# A nanobody against a secreted Chitinophaga protein

The target is a secreted Chitinophaga protein, annotated as a Por secretion system substrate, and the sequence used may be a single domain of it.

Target sequence: MDQWSFILVASQLAGIFSVGEKAYTIRQDGAYANRFEISVAGDKVRGPVILTVLNDQHIPVRIIPFEPSSFASAQKVQLTGLPSGKYIFNFSLTGKAGEKAFEIRQE

The site consists of strands and adjoining loops. It takes in the target's stretch from Gln57 to Pro65, a neighbouring patch with Pro48, Ile50 and Thr52, and a flank running from Asn90 to Glu99. The binder is a 120-residue nanobody, numbered sequentially along its chain rather than by an antibody scheme.

Starting design: QVQLQESGGGLVQAGGSLRLSCAASGSISSMARVGWYRQAPGKQRELVAHSILGSVTYYADSVKGRFTISRDNAKNTVYLQMNSLKPEDTAVYYCNAIRLLRGDEVEHYWGQGTQVTVSS

Modelled complex:
């Protein structure tokens, strides 16, 4: 019960997603709308970690695989060369994936 | 250049099954992603299922538990097994494959589509 209450509260803040027993966040930069920071909670990330950026028709436009060990610190992502508009971030962690939409603006 | 050709579509009653095949003219084992999209009349194309880097599988909520994507690298073929079909699954189904380029960019290959019609 305690972990369920925490998960519900956490999932309402800053685009936090819960996948299995791991949690992650994707935070869009407040000043640069094409920059993002991805953090994964926990001691050790195992298995494939992949960010897929899809356009509003769910067609992938970027695929970014990560080394699992790199999440000892937050990973920074900058998406250049995409038209301004809405995109879907499909973040896969340990074979499970969540989706969150962001508005990207290029300057 | 890789070319994709879908087959296996047709008319089927609700509750039935179909297996779609997507034959590739080149190796699919080097593709970062393979996927199936569908487009019903008057609607935008939507993602049905994809497999990314061979280890990640995604399904649209409307097809979870009913559809299964797979690939056979030896046959250069991607499959979509569709079970418990519903009239709302009626659409043209497109195969898509993606090669990862440098700088996170991608190269898309699309098939011409195969019609699936589910009668109630």
């Amino acid at each position: 019960m305690d972990q369920w209450s925490f998960i519900l509260v956490a999932s309402q803040l800053a685009g936090i997603f819960s996948v299995g027993e791991k949690a992650y966040t994707i935070r869009q930069d407040g000043a640069y709308a094409n920059r993002f920071e991805i953090s994964v909670a926990g001691d050790k990330v195992r298995g494939p970690v992949i960010l897929t950026v899809l356009n509003d028709q769910h067609i992938p436009v970027r695929i970014i695989p990560f080394e699992p060990s790199s999440f000892a610190s937050a990973q920074k992502v900058q998406l250049t060369g995409l038209p301004s508009g809405k995109y879907i971030f499909n973040f896969s962690l340990t074979g499970k994936a969540g989706e969150k939409a962001f508005e990207i603006r290029q300057e | 250049q890789v070319q994709l050709q879908e087959s296996g579509g047709g008319l089927v009653q609700a509750g039935g099954s179909l297996r779609l095949s997507c034959a590739a003219s080149g190796s699919i084992s080097s593709m970062a992603r393979v996927g199936w999209y569908r487009q019903a009349p008057g609607k935008q194309r939507e993602l049905v299922a994809h497999s990314i880097l061979g280890s990640v599988t995604y399904y649209a909520d409307s097809v979870k538990g009913r559809f299964t994507i797979s690939r056979d690298n030896a046959k250069n073929t991607v499959y979509l097994q569709m079970n418990s079909l519903k009239p709302e699954d009626t659409a043209v189904y497109y195969c898509n494959a993606i090669r990862l380029l440098r700088g996170d960019e991608v190269e898309h290959y699309w098939g011409q589509g195969t019609q699936v019609t589910v009668s109630s």

All structures here are predicted, and every binding outcome is computed from them, not measured. Each variant is made from the current lead and compared with it.

## CDR1 and CDR3 around the target's Pro60

Here Arg33Met in CDR1 and Leu100Val in CDR3 together keep predicted binding steady. Met33 rests on the target's Pro60 as the arginine does, Val100 retains the leucine's contact with target Ile63, and the binder's His50 also reaches Pro60. Similar nonpolar packing probably explains the similar result. Neither mutation is kept.

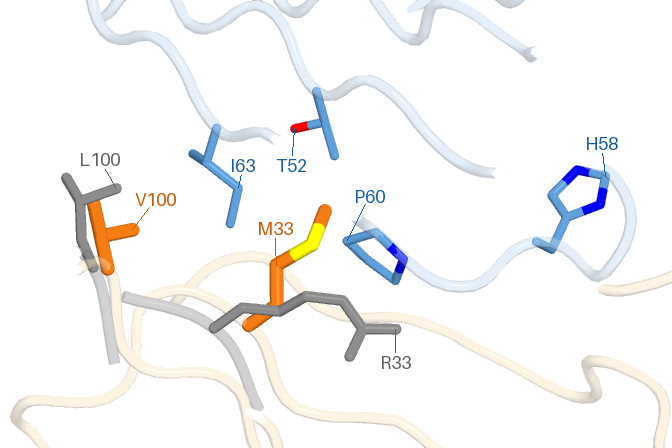
Arg33Met and Leu100Val with target Thr52, His58, Pro60 and Ile63; in all close-ups, old side chains are gray, new ones orange and target residues blue. Each close-up shows one of several predicted models, with close polar atoms joined by dashes; some don't hold up in repeat predictions, and the text doesn't count them.

The Ile98Trp and His108Trp variant, changed twice in CDR3, is predicted to bind more weakly than the current lead. Both original residues lie against target Pro60, and His108 hydrogen-bonds to its backbone. The variant cannot be placed reliably on the target. Two indole rings may crowd this spot, though either alone could be responsible. Both are dropped.

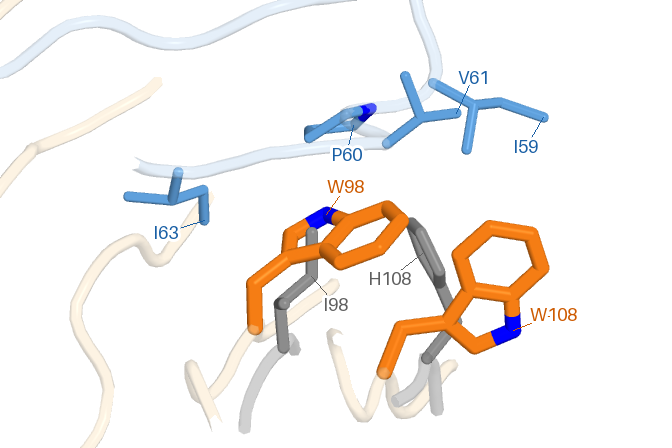
Ile98Trp and His108Trp with target Ile59, Pro60, Val61 and Ile63.

## CDR2 and CDR3 near the target's Ile50 and Ile63

With Leu53Thr in CDR2, the binder is predicted to hold the target less tightly. Leu53 sits against target Ile50, whereas the threonine variant has no dependable modelled pose. A shorter, partly polar side chain is probably a poor cover for that hydrocarbon surface. Leucine stays.

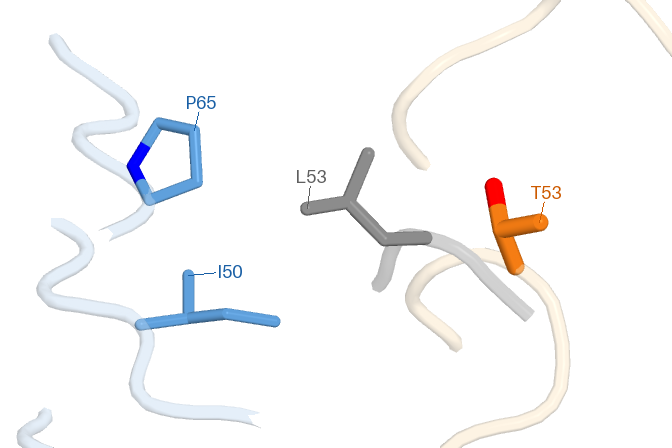
Leu53Thr, laid onto the earlier design's pose, with target Ile50 and Pro65.

The Asp104Gly variant, in CDR3, is a stronger predicted binder and becomes the current lead. Asp104 leans on target Arg62 and Ile64 and makes a backbone-to-backbone hydrogen bond with Ile63. Glycine keeps only that bond. The binder's Glu105 now meets Arg62, while its Ile52 leaves target Ile50. Glycine's flexibility may let the backbone pair more comfortably, and it avoids holding a carboxylate against Ile64.

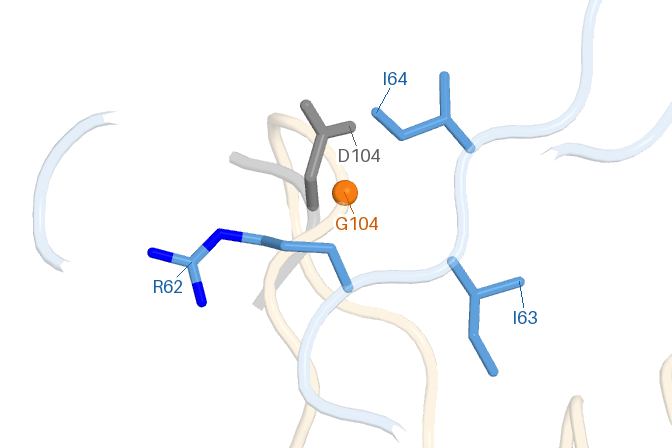
Asp104Gly with target Arg62, Ile63 and Ile64.

Under Leu53Phe and Ile98Val together, computed affinity goes up, and both join the current lead. Phe53 keeps target Ile50 and extends to Pro65, while Val98 only grazes Pro60, which the isoleucine rests on, and Ile63. Binder Ile52 regains Ile50 and His108 picks up Ile59, but Ser55 eases away from Pro48. The broad aromatic ring suits this nonpolar patch, although the gain cannot be assigned to either mutation alone.

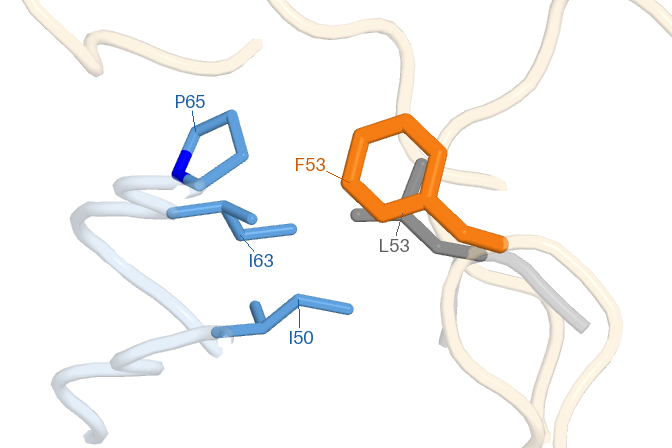
Leu53Phe with target Ile50, Ile63 and Pro65.

Here Val98Ile and Glu107Tyr, both in CDR3, lower predicted binding and are discarded. Ile98 presses more firmly than valine on target Pro60 and Ile63, and position 107 has no lasting target contact with either residue. The binder's His108 loses target Ile59. The contacts leave the cause unclear, but closer packing at one position evidently does not guarantee a better design.

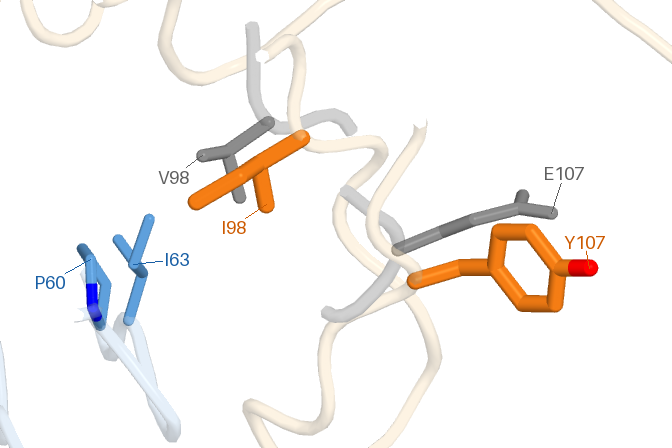
Val98Ile and Glu107Tyr with target Pro60 and Ile63.

## CDR2 along the edge of the site

The Tyr58Ile variant is expected to bind on par with the current lead. Tyr58 has no consistent target contact at this stage, and isoleucine merely brushes target Asn90, while binder His108 loses Ile59. So light a touch apparently adds little, and tyrosine is retained.

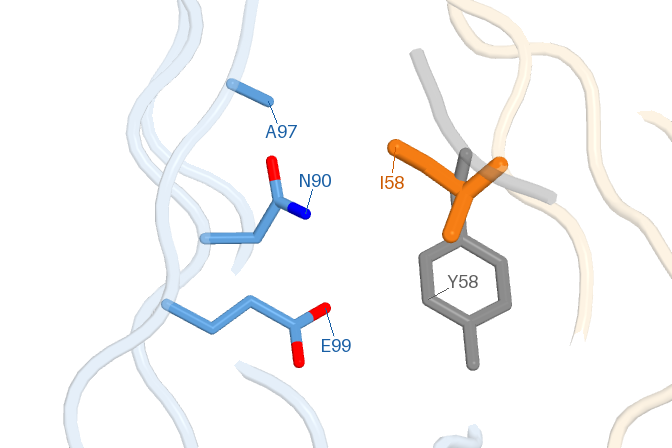
Tyr58Ile with target Asn90, Ala97 and Glu99.

With Ser55Ala, the binder is expected to hold the target about as tightly as before. Serine only skims target Pro48 and Gly95, and alanine makes no regular contact, which suggests the hydroxyl contributes little. The mutation is not adopted.

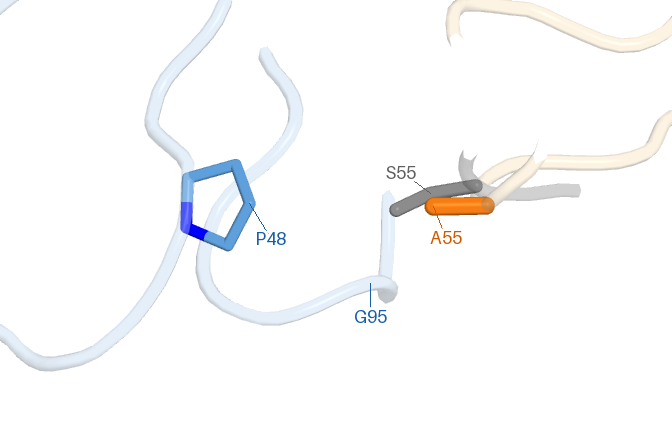
Ser55Ala with target Pro48 and Gly95.

The Ile52Ala variant is no different from the current lead in predicted binding. Alanine gives up the isoleucine's packing against target Ile50. That contact already comes and goes between designs, and binder Phe53 also covers Ile50, which may make it dispensable. Ile52 remains.

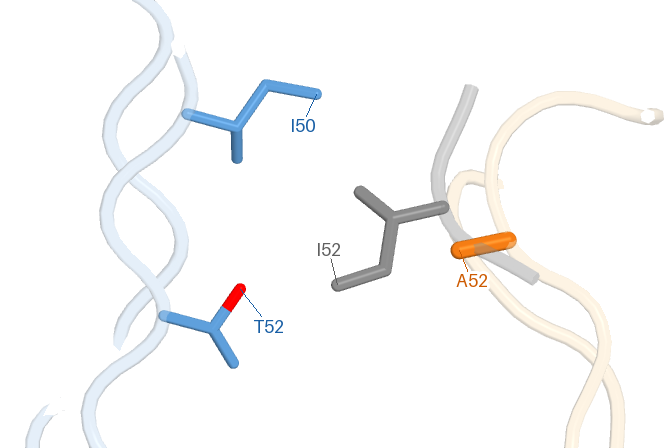
Ile52Ala with target Ile50 and Thr52.

Under Thr57Pro, modelled affinity holds steady. Neither residue engages the target consistently, and the loop seems to tolerate proline's backbone restraint without profiting from it. Threonine stays.

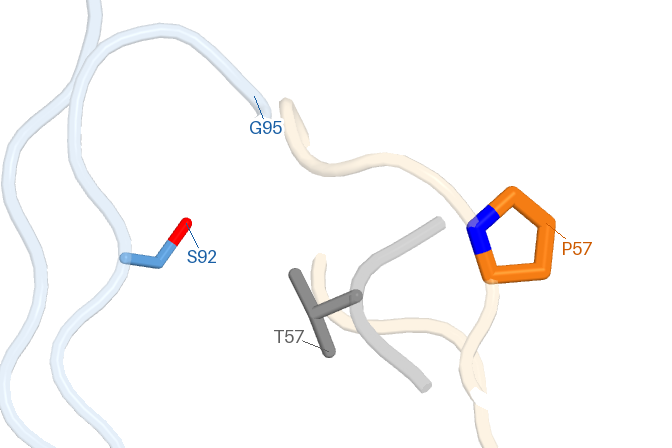
Thr57Pro with target Ser92 and Gly95.

Here Ser55Ile raises predicted binding and is carried forward. Isoleucine settles against target Pro48, which serine hardly reaches. The gain comes even though binder Ile52 loses Ile50 and His108 loses Ile59. Since alanine makes no difference here, the benefit probably comes from a nonpolar side chain long enough to meet the proline ring, rather than from removing the hydroxyl.

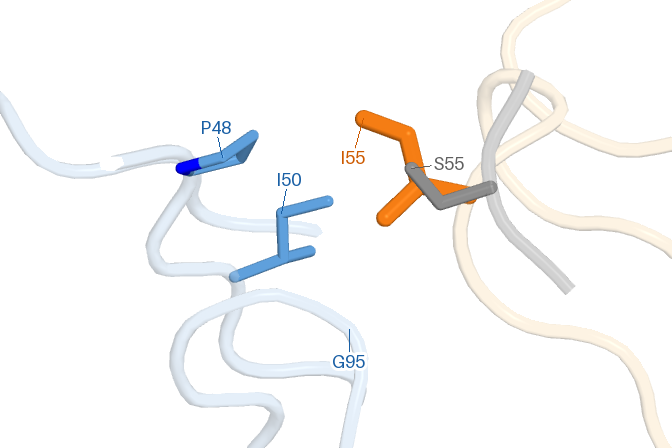
Ser55Ile with target Pro48, Ile50 and Gly95.

## CDR3 along the target's Val61 to Pro65

The Leu100Phe and Val106Gln variant is predicted to bind far more weakly than the current lead. Leu100 lies on target Ile63 and Pro65, and Val106 spans Val61, Arg62 and Ile63. With both replaced, no reliable complex emerges. The ring may be too bulky, the amide too polar for this largely hydrophobic strand, or both. Neither is kept.

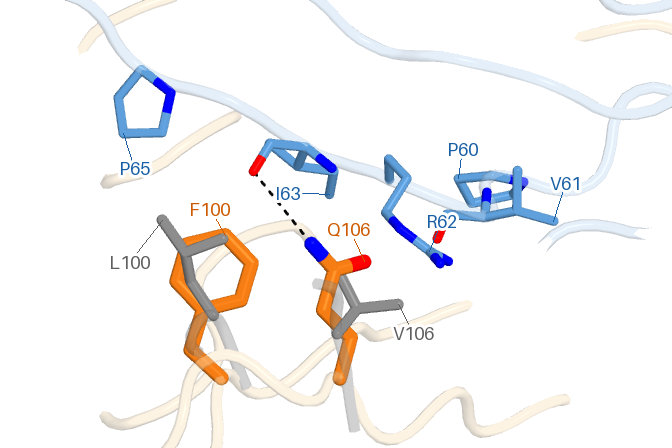
Leu100Phe and Val106Gln with target Pro60, Val61, Arg62, Ile63 and Pro65.

With Val106Gly alone, the binder is predicted to hold the target much less tightly, so valine stays. Glycine forfeits the packing on target Val61, Arg62 and Ile63. Contacts gained by binder Ile52 with Ile50, Phe53 with Pro65 and Val56 with Ser92 do not compensate. Valine likely supplies both hydrophobic cover and a preference for an extended backbone. Its loss could also explain the preceding result, though that does not clear Phe100.

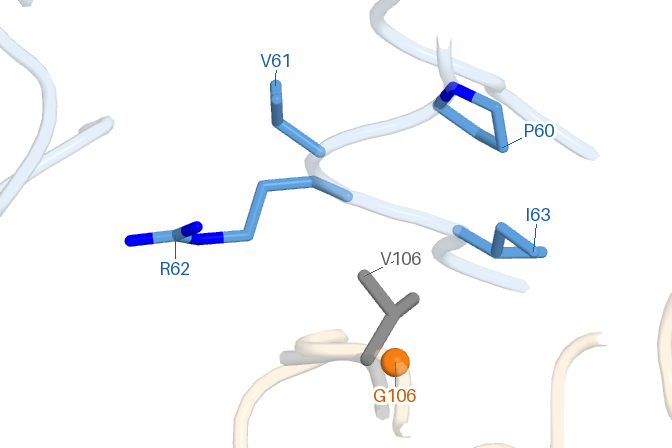
Val106Gly with target Pro60, Val61, Arg62 and Ile63.

The Gly103Glu variant matches the current lead in computed binding and is set aside. Glycine has no stable target contact, and glutamate makes only a glancing one with target Arg62. Opposite charges probably offer little when they meet so loosely.

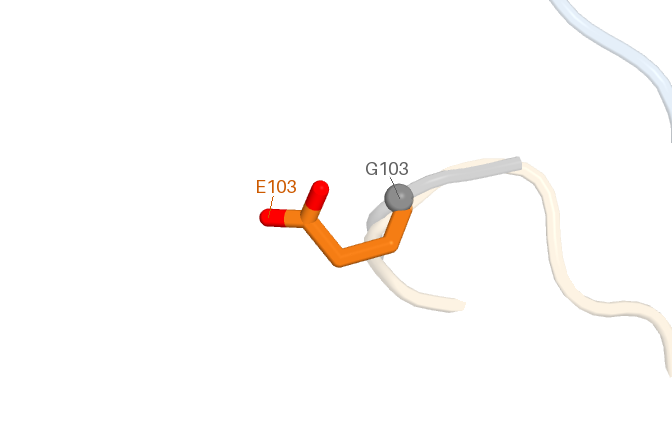
Gly103Glu, with no target residue near enough to be drawn.

## CDR1 and CDR2 beside the target's Ile63

Under Arg33Ile, predicted affinity goes up, giving a new current lead. Isoleucine keeps the arginine's contact with target Pro60 and adds Ile63. Binder Phe53 also gains Ile63 and Val56 gains Ala97, while Ile52 leaves Thr52 and Glu105 leaves Arg62. A branched hydrocarbon plausibly fits between Pro60 and Ile63 better than a long, charged chain. Methionine, tried alongside Leu100Val, reaches only Pro60 and brings no gain, so shape may matter as well as hydrophobicity.

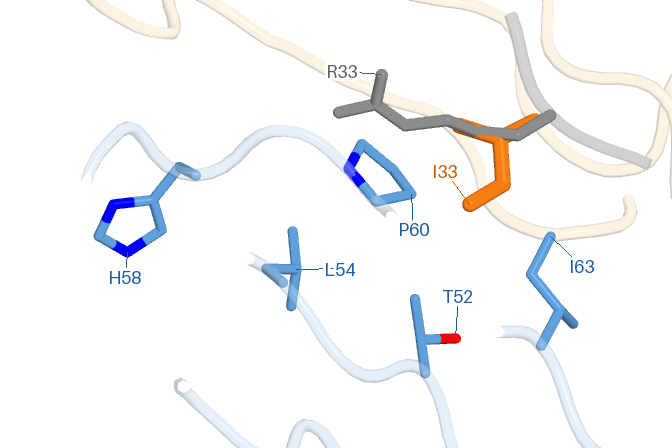
Arg33Ile with target Thr52, Leu54, His58, Pro60 and Ile63.

Here Phe53Asn lowers predicted binding and is not retained. Phenylalanine bridges target Ile50 and Ile63, whereas asparagine reaches only Ile50 and brings a polar amide to it. Together with the threonine result, this suggests that position 53 needs a sizeable hydrophobic side chain.

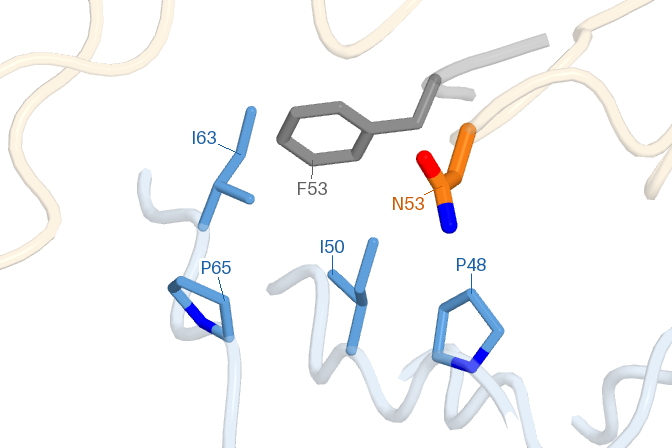
Phe53Asn with target Pro48, Ile50, Ile63 and Pro65.

## What this target wants from a binder

The best design overall carries Arg33Ile, Leu53Phe, Ser55Ile, Ile98Val and Asp104Gly. It is predicted to bind far better than the starting design, with a confidently modelled interface.

Final design: QVQLQESGGGLVQAGGSLRLSCAASGSISSMAIVGWYRQAPGKQRELVAHSIFGIVTYYADSVKGRFTISRDNAKNTVYLQMNSLKPEDTAVYYCNAVRLLRGGEVEHYWGQGTQVTVSS

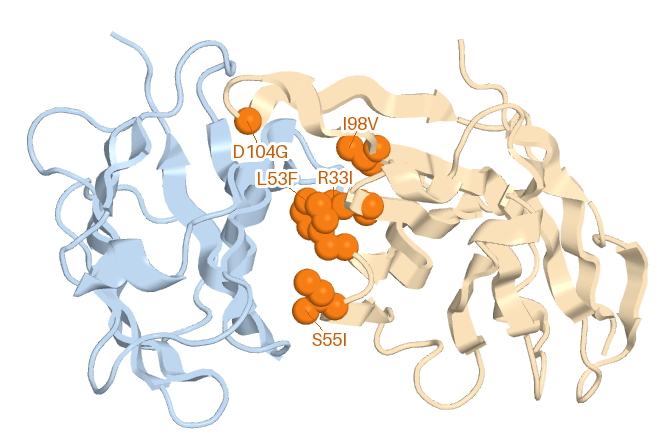
The whole final complex, with the target pale blue, the binder pale orange and the side chains that differ from the start as orange spheres.

The predictions favor well-fitted hydrophobic cover around the target's Ile63, which the binder's Ile33, Phe53, Leu100 and Val106 all touch. They favor branched aliphatic residues at binder positions 33 and 106, a large nonpolar one at 53, and one at 55 long enough to reach target Pro48. At 104, glycine is preferred to aspartate and preserves the backbone hydrogen bond to Ile63.

The binder's His108 and framework residues Tyr37, Leu47 and Trp110 cover target His58 to Pro60, with Tyr37 and His108 hydrogen-bonding to its backbone. None is tested alone, so keeping them is the cautious choice. Binder positions 52, 57, 58 and 103 tolerate the substitutions tried. However, in the final model Tyr58 hydrogen-bonds to target Asn90 and the backbone of Ala97, so its earlier tolerance may no longer apply.

The predictions argue against small polar residues at binder position 53 and against removing the side chain at 106. They also disfavor three pairs whose members are not tested separately: Trp98 with Trp108, Ile98 with Tyr107, and Phe100 with Gln106.